# Mutating a minibinder against a DUF5615 domain-containing protein

A phenylalanine on one of the target's helices is the landmark of this site, with an arginine in a loop offering a charged partner elsewhere. The target is a DUF5615 domain-containing protein from Alphaproteobacteria, and the binder is a 63-residue helical minibinder.

Target sequence: MLRLLLDECLSPTLVARAQARGVDATHVRFLGKAGYQDYNLIDIILAGEYCFVTNNARDFLKLFAEVEWHDGLVIILPQTRLAEQIVLFEAALDFVGGLDHTINRVVEVHSATDIRLSNLPPDELR

Starting binder: MSLPEKRVAIYMKFQKLVEKNVKKYFDLGDDDRLEKADELAWRYYQARQAGVKITAEEFVKRQ

The predicted pose of the binder on its target:
Amino acid sequence: MLRLLLDECLSPTLVARAQARGVDATHVRFLGKAGYQDYNLIDIILAGEYCFVTNNARDFLKLFAEVEWHDGLVIILPQTRLAEQIVLFEAALDFVGGLDHTINRVVEVHSATDIRLSNLPPDELR
Amino acid sequence: MSLPEKRVAIYMKFQKLVEKNVKKYFDLGDDDRLEKADELAWRYYQARQAGVKITAEEFVKRQ
Repeated sequence: MLRLLLDECLSPTLVARAQARGVDATHVRFLGKAGYQDYNLIDIILAGEYCFVTNNARDFLKLFAEVEWHDGLVIILPQTRLAEQIVLFEAALDFVGGLDHTINRVVEVHSATDIRLSNLPPDELR
Repeated sequence: MSLPEKRVAIYMKFQKLVEKNVKKYFDLGDDDRLEKADELAWRYYQARQAGVKITAEEFVKRQ
């Protein structure tokens, strides 16, 4: 079952949008620890079996590249006002909901109509 | 229900109350109203978690 964890840079209101769609979701602010560092957060992401949602591509692509197995990484690339952030997030939810799994996948949201799927680590033996 | 799940449920209750009152008391366009409600909902949640005894209506009116 898909479980989302939303990064601090995204509005906590997006959790309500995921839950309205029947998607289990939470936000880093609700985990109860102030001052999470990225390296500590990766351990929490993996242990919780979360598909992680962020707009920080550089840091999290780097962290996830060091991981043999993960439950997915969703990157919302545009830095926008909340109204557009909601549109992009809901487009991401629809895209991810159409996948058979998220294991070792990266979903890059460039716009509501330009969402790209890749593998990390790369799957060269398909 | 886990503690994070309880926090989300409480936040969502407060978010709905704050959004209603922002619409009632602020004369804003749709996008600006959404941004204001988002900002105030988080601040209201934090105040209530710190033990401040205030309604969402009172909180929003003081902003």

All structures and binding effects here are model predictions, so experiments might show something different.

Initially, binder helix 1 lies against target Phe30 and the stretch from Pro12 to Ala16, while helix 2 reaches from target Arg81 past Ser11 to Phe30. Each candidate is made from, and compared with, the template, meaning the best design so far. Mutated residues are always the binder's, and the partners they touch are the target's.

## I10Y and E35D

Ile10 has no steady target contact. Glu35 rests against Arg81 and Leu82, forming a salt bridge to the first and a hydrogen bond to the second's backbone. The pair is likely an improvement and becomes the template.

Asp35 keeps both polar interactions without the packing, and Tyr10 finds no partner. A shorter acid may hold the bridge with less flexibility, though either mutation could be responsible.

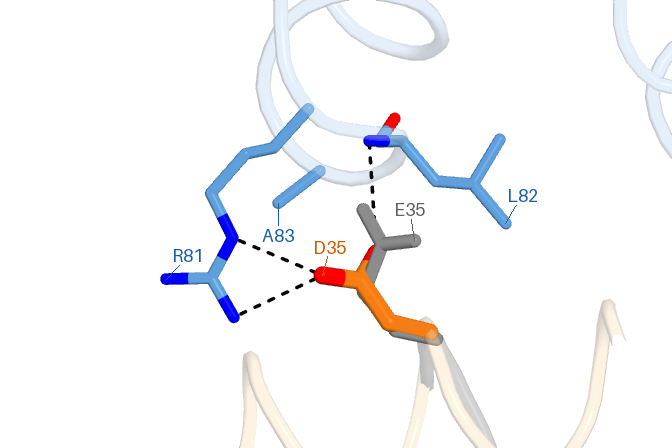
E35D beside target Arg81, Leu82 and Ala83, with the old side chain gray, the new one orange and target residues blue. Each close-up shows one of several predicted models, with close polar atoms joined by dashes; a bond that most other predictions lack is treated as absent in the text.

## R7A, L34P and D38A

Arg7 lies against Phe30 and hydrogen-bonds to its backbone, Leu34 touches Ala83, and Asp38 bonds to Ser11 and touches Leu82. These mutations should make binding far weaker. No reliable complex emerges, plausibly because the alanines remove hydrogen bonds and proline disturbs helix 2.

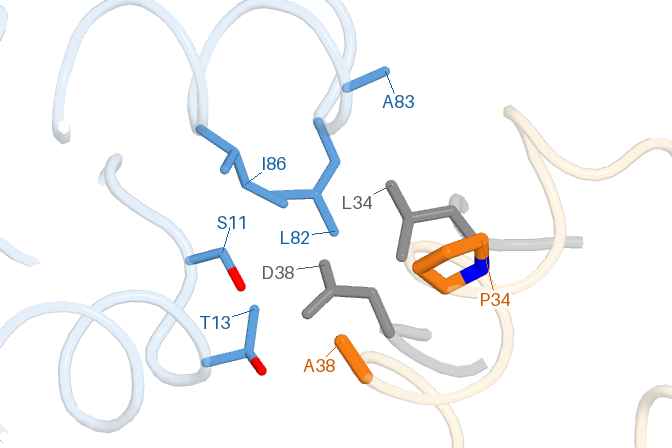
D38A and L34P overlaid on the template's pose, near target Ser11, Leu82 and Ala83.

## L3E, K6L and Q15L

Leu3 and Lys6 make no lasting contact, and Gln15 only grazes Thr13. This helix 1 trio improves predicted binding and is carried forward.

Leu15 and binder Asp38 now both pack against Thr13, while binder Pro4 slips off Leu31. Leucine may suit threonine's methyl group, but its contribution isn't isolated.

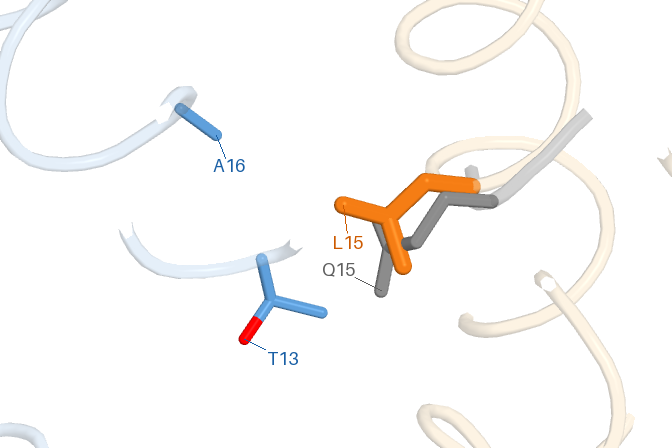
Q15L beside target Thr13 and Ala16.

## R7V, Y11V and W42Q

All three original residues touch Phe30, with Tyr11 also covering Pro12 and Thr13, and Trp42 reaching Arg29. Modelled binding is judged far worse than the template's, with no dependable placement. Smaller side chains probably leave Phe30 poorly enclosed.

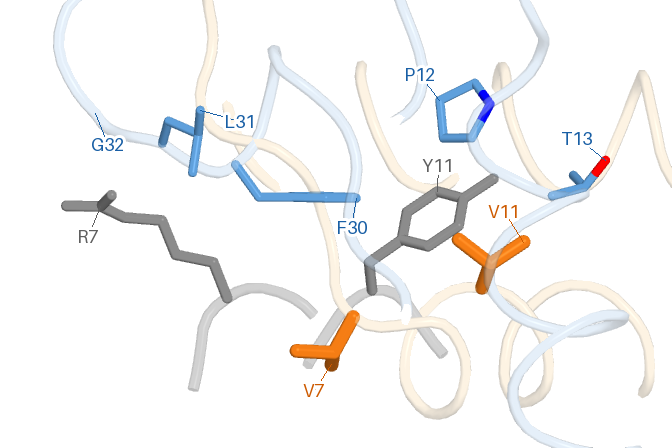
R7V and Y11V overlaid on the template's pose, near target Pro12, Thr13 and Phe30.

## E3L, D35E and T55S

Asp35 pairs with Arg81 and bonds to the Leu82 backbone, while Glu3 and loop residue Thr55 lack partners. The predicted verdict is a loss.

Glu35 recovers its original packing, and binder Leu34 gains Leu82, so extra contacts don't guarantee a better design. The result fits a preference for aspartate, although two other positions change too.

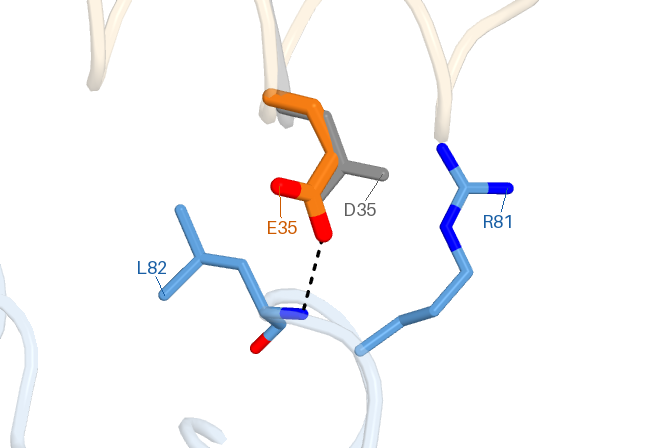
D35E beside target Arg81 and Leu82.

## Y11F and R33A

Tyr11 covers Pro12, Thr13 and Phe30, whereas Arg33 in helix 2 has no steady contact. In predicted binding, the candidate underperforms the template.

Phe11 loses Thr13, and binder Asp38 switches from packing against that threonine to hydrogen-bonding with it. The tyrosine hydroxyl may help fill this polar spot.

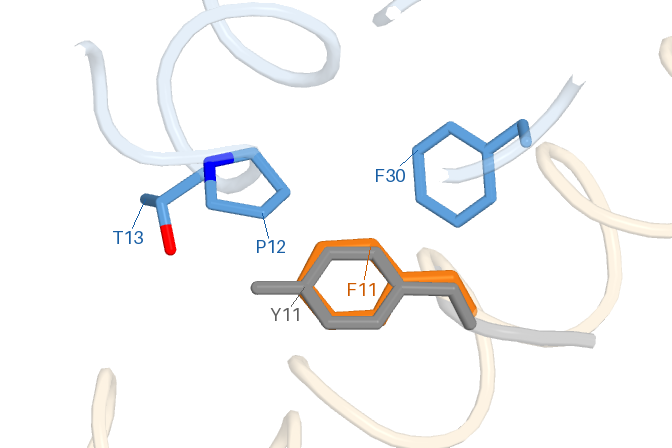
Y11F beside target Pro12, Thr13 and Phe30.

## V8I, D31G and D38Y

Val8 touches Phe30, Asp31 touches Ala83, and Asp38 bonds to Ser11 while contacting Thr13 and Leu82. The combination is likely a large setback, and its position on the target is uncertain. Tyrosine may be too bulky for the aspartate's slot, and glycine may loosen helix 2.

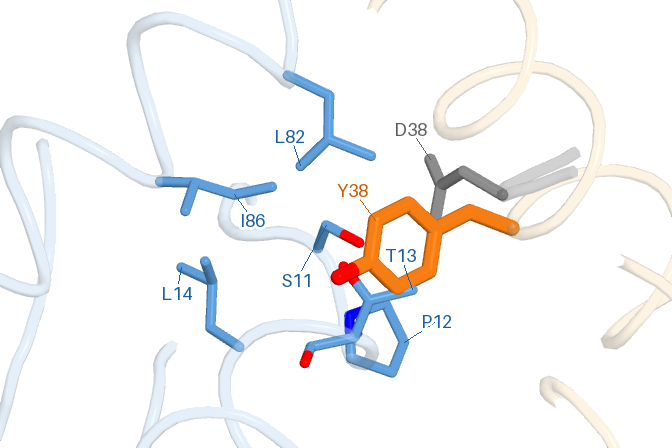
D38Y overlaid on the template's pose, near target Ser11, Thr13 and Leu82.

## Y11F and A37S

Tyr11 spans Pro12, Thr13 and Phe30, while Ala37 in helix 2 has no partner. Adding this pair should weaken binding. The ring again loses Thr13, which hydrogen-bonds to binder Asp38. Both the missing hydroxyl and serine's lower helix propensity could contribute.

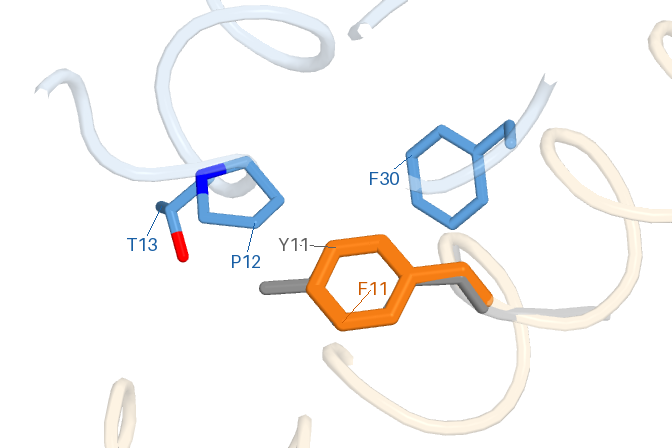
Y11F with target Pro12, Thr13 and Phe30.

## Y11F and K61R

The same Tyr11 mutation now accompanies one at Lys61, off the interface in helix 3. Predicted binding worsens sharply. Contacts around target Thr13 shift just as before, which doesn't explain the larger drop.

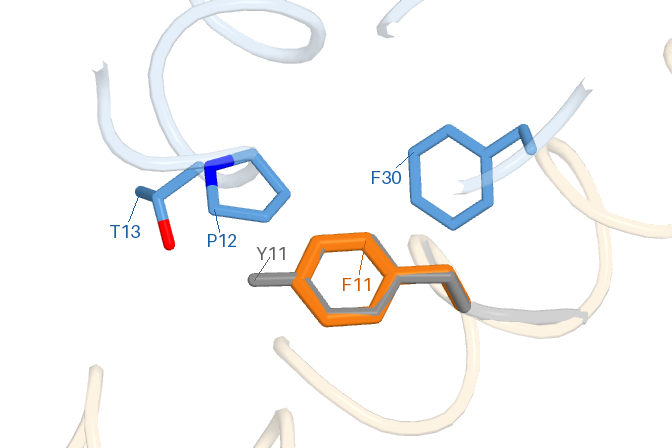
Target Pro12, Thr13 and Phe30 around Y11F.

## Y11F and K13E

Here Tyr11 changes along with nearby Lys13, which has no steady contact. Computed binding is judged about equivalent, and the template stays.

The Thr13 changes recur, and binder Met12 moves from Val15 to Gln19. Any cost of losing the hydroxyl apparently depends on context, and K13E may offset it.

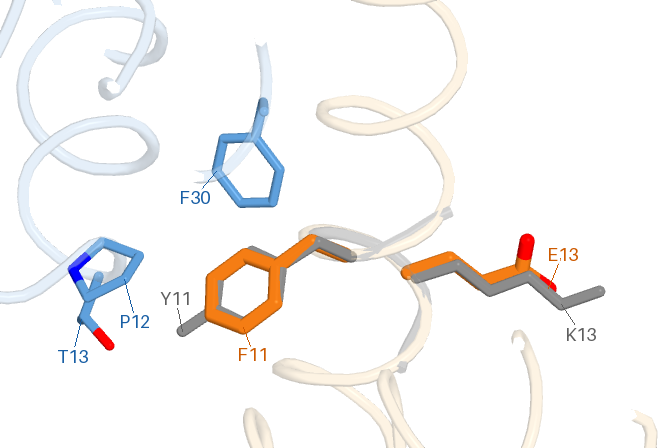
Y11F and K13E with target Pro12, Thr13 and Phe30.

## M12H and L34M

Met12 lies against Val15 and Ala16, and Leu34 against Ala83. The prediction is a heavy loss, without a trustworthy bound structure. Rigid, polar histidine may suit that nonpolar patch poorly, though Met34 could share the blame.

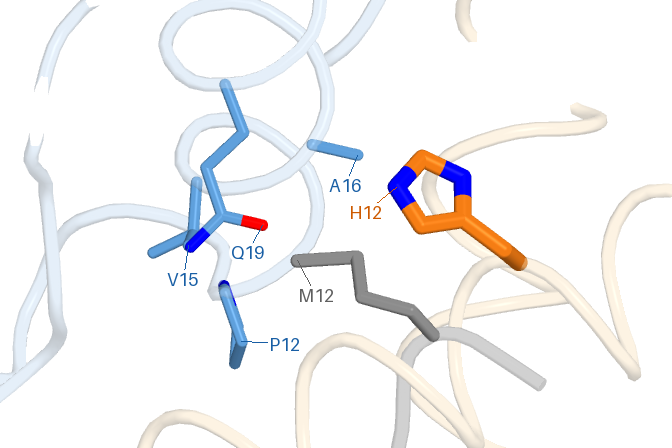
M12H overlaid on the template's pose, near target Val15, Ala16 and Gln19.

## K16P and K53E

Neither Lys16 in helix 1 nor Lys53 in a loop steadily touches the target. The candidate far outperforms the template in predicted binding and replaces it.

Neither new residue touches the target either, so contacts offer no explanation. Proline might reshape helix 1, or the more negative charge might help.

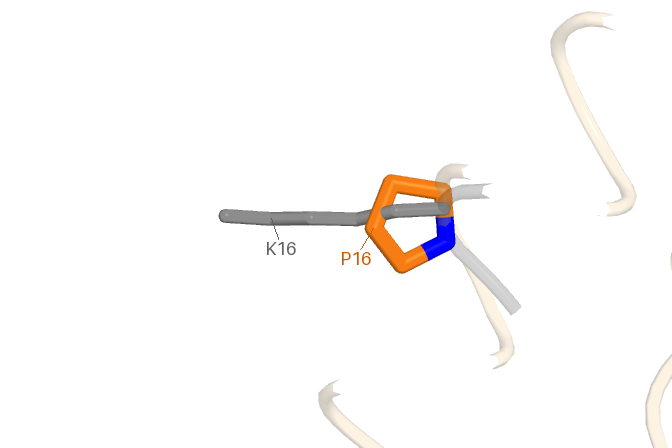
K16P, with no target residue close enough to draw.

## V8Y and D31Q

Val8 contacts Phe30, and Asp31 contacts Ala83. This pair is likely a major setback.

Gln31 keeps Ala83, while Tyr8 adds Val15, Ala16 and Gln19, including a hydrogen bond to the Ala16 backbone. However, binder Met12 loses Val15, Asp38 loses Thr13 and Tyr45 loses Phe30. The large ring seems to gain its contacts by displacing others.

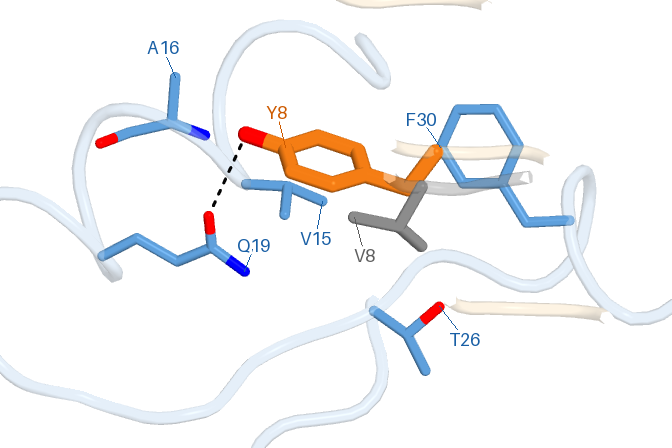
V8Y among target Val15, Ala16, Gln19 and Phe30.

## M12Y and D31E

Met12 covers Val15 and Ala16, while Asp31 meets Ala83. These mutations should make binding much weaker.

Tyr12 bonds to the backbones of Pro12, Thr13 and Ala16, and Glu31 bridges to Arg81, but binder Asp38 loses Thr13. The contacts don't readily explain the drop, though flexible methionine may fit better than a ring.

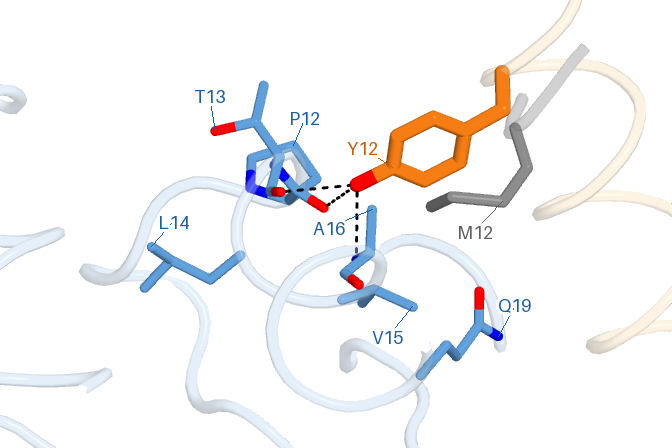
M12Y beside target Pro12, Thr13, Val15 and Ala16.

## L15F and L34V

Leu15 rests on Thr13, and Leu34 on Ala83. Changing both greatly worsens predicted binding. Phe15 keeps Thr13, Val34 shifts to Leu82, and binder Asp38 loses Thr13. The altered shapes may unseat helix 2, where valine is also a poorer helix former.

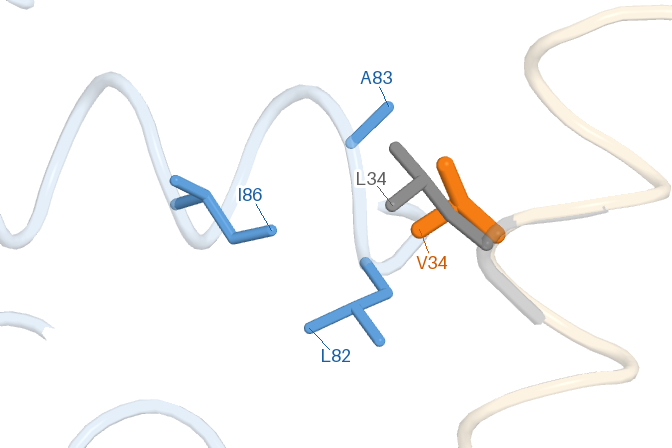
L34V near target Leu82, Ala83 and Ile86.

## D32Q and D38T

Asp32 forms a salt bridge with Arg81, and Asp38 engages Ser11, Thr13 and Leu82. Modelled binding is judged far worse, with no convincing arrangement. Neutral glutamine cannot keep the salt bridge, and branched threonine may miss Ser11.

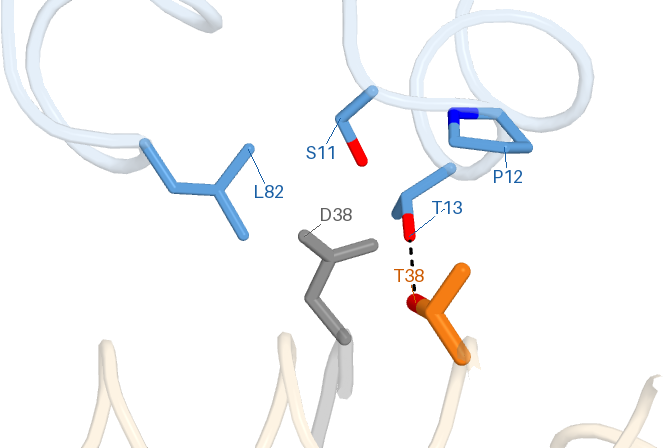
D38T near target Ser11, Thr13 and Leu82.

## P4W, D35Y and W42D

Pro4 brushes Phe30 and Leu31, Asp35 pairs with Arg81, and Trp42 covers Arg29 and Phe30. The predicted verdict is a large loss, with the binding mode unresolved. Removing both a salt bridge and an aromatic surface from helix 2 is a plausible cause, and Trp4 may add crowding.

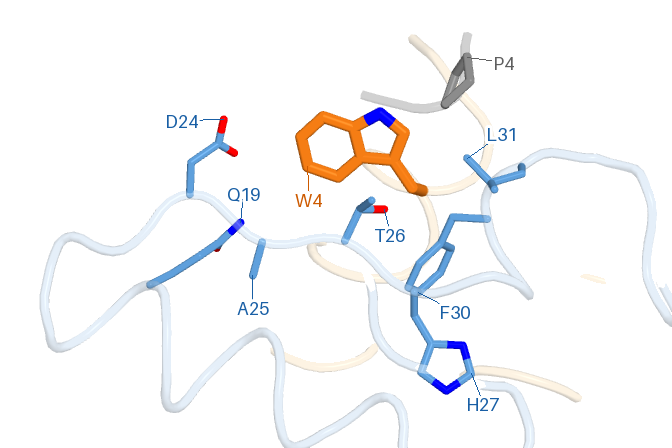
P4W overlaid on the template's pose, near target Thr26, Phe30 and Leu31.

## Y11F, M12I and Y45L

Tyr11 and Met12 cover target Pro12, Thr13, Val15 and Ala16, and both Tyr11 and Tyr45 touch Phe30. Predicted binding falls far short of the template's, and no clear complex forms. Trimming two tyrosines and adding a branch at position 12 probably spoils the packing.

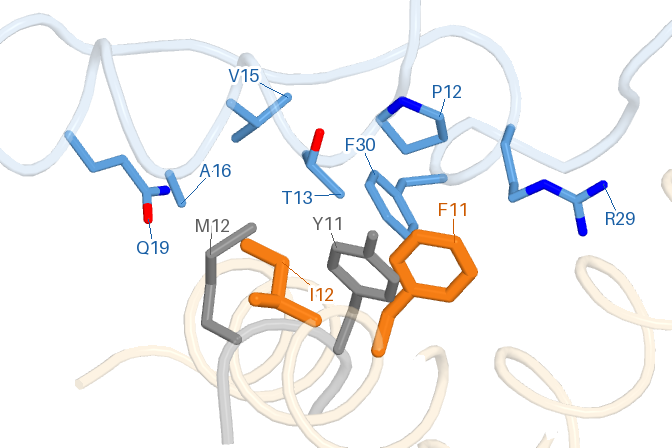
Y11F and M12I near target Pro12, Thr13, Val15, Ala16 and Phe30.

## D31N, D35M and W42E

Asp31 meets Ala83, Asp35 bridges to Arg81, and Trp42 lies over Arg29 and Phe30. This set is likely a severe setback, and the binder cannot be placed reliably. Losing two acids near Arg81 may hurt, and glutamate is unlikely to replace tryptophan's broad face.

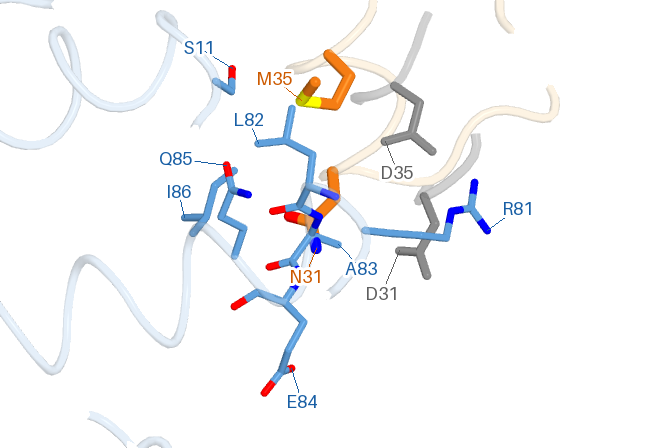
D31N and D35M overlaid on the template's pose, near target Arg81, Leu82 and Ala83.

## What this target wants from a binder

The best design is the K16P and K53E candidate, which also carries I10Y, E35D, L3E, K6L and Q15L. It is predicted to bind far better than the start, with a confidently modelled interface.

Final binder: MSEPELRVAYYMKFLPLVEKNVKKYFDLGDDDRLDKADELAWRYYQARQAGVEITAEEFVKRQ

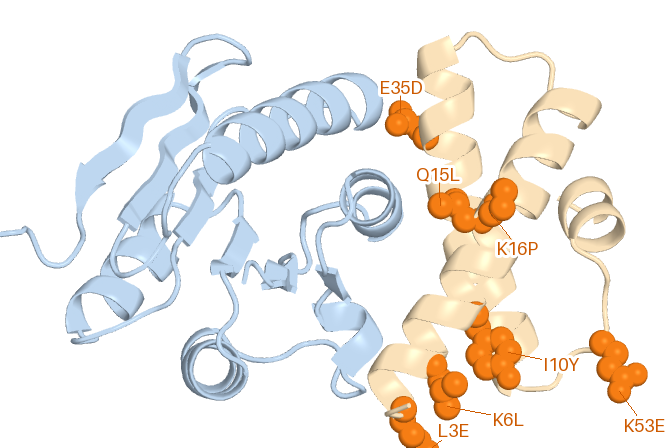
The final complex, with the target pale blue, the binder pale orange and side chains that differ from the start as orange spheres.

The predictions favor surrounding target Phe30 with binder Arg7, a small Val8 and the aromatics Tyr11, Trp42 and Tyr45. They also favor flexible, nonpolar Met12 against target Val15 and Ala16, and Leu15 against Thr13. On binder helix 2, they favor short acids, with Asp32 and Asp35 facing Arg81 and Asp38 bonding to Ser11, while Asp31 and Leu34 rest on Ala83.

They argue against new rings at binder positions 8, 12 and 38, against replacing Tyr11 or Trp42, and against neutralizing the interface acids. Every candidate combines mutations, so these individual preferences remain inferences. The predicted gains come with modest interface changes and with mutations outside the contact surface.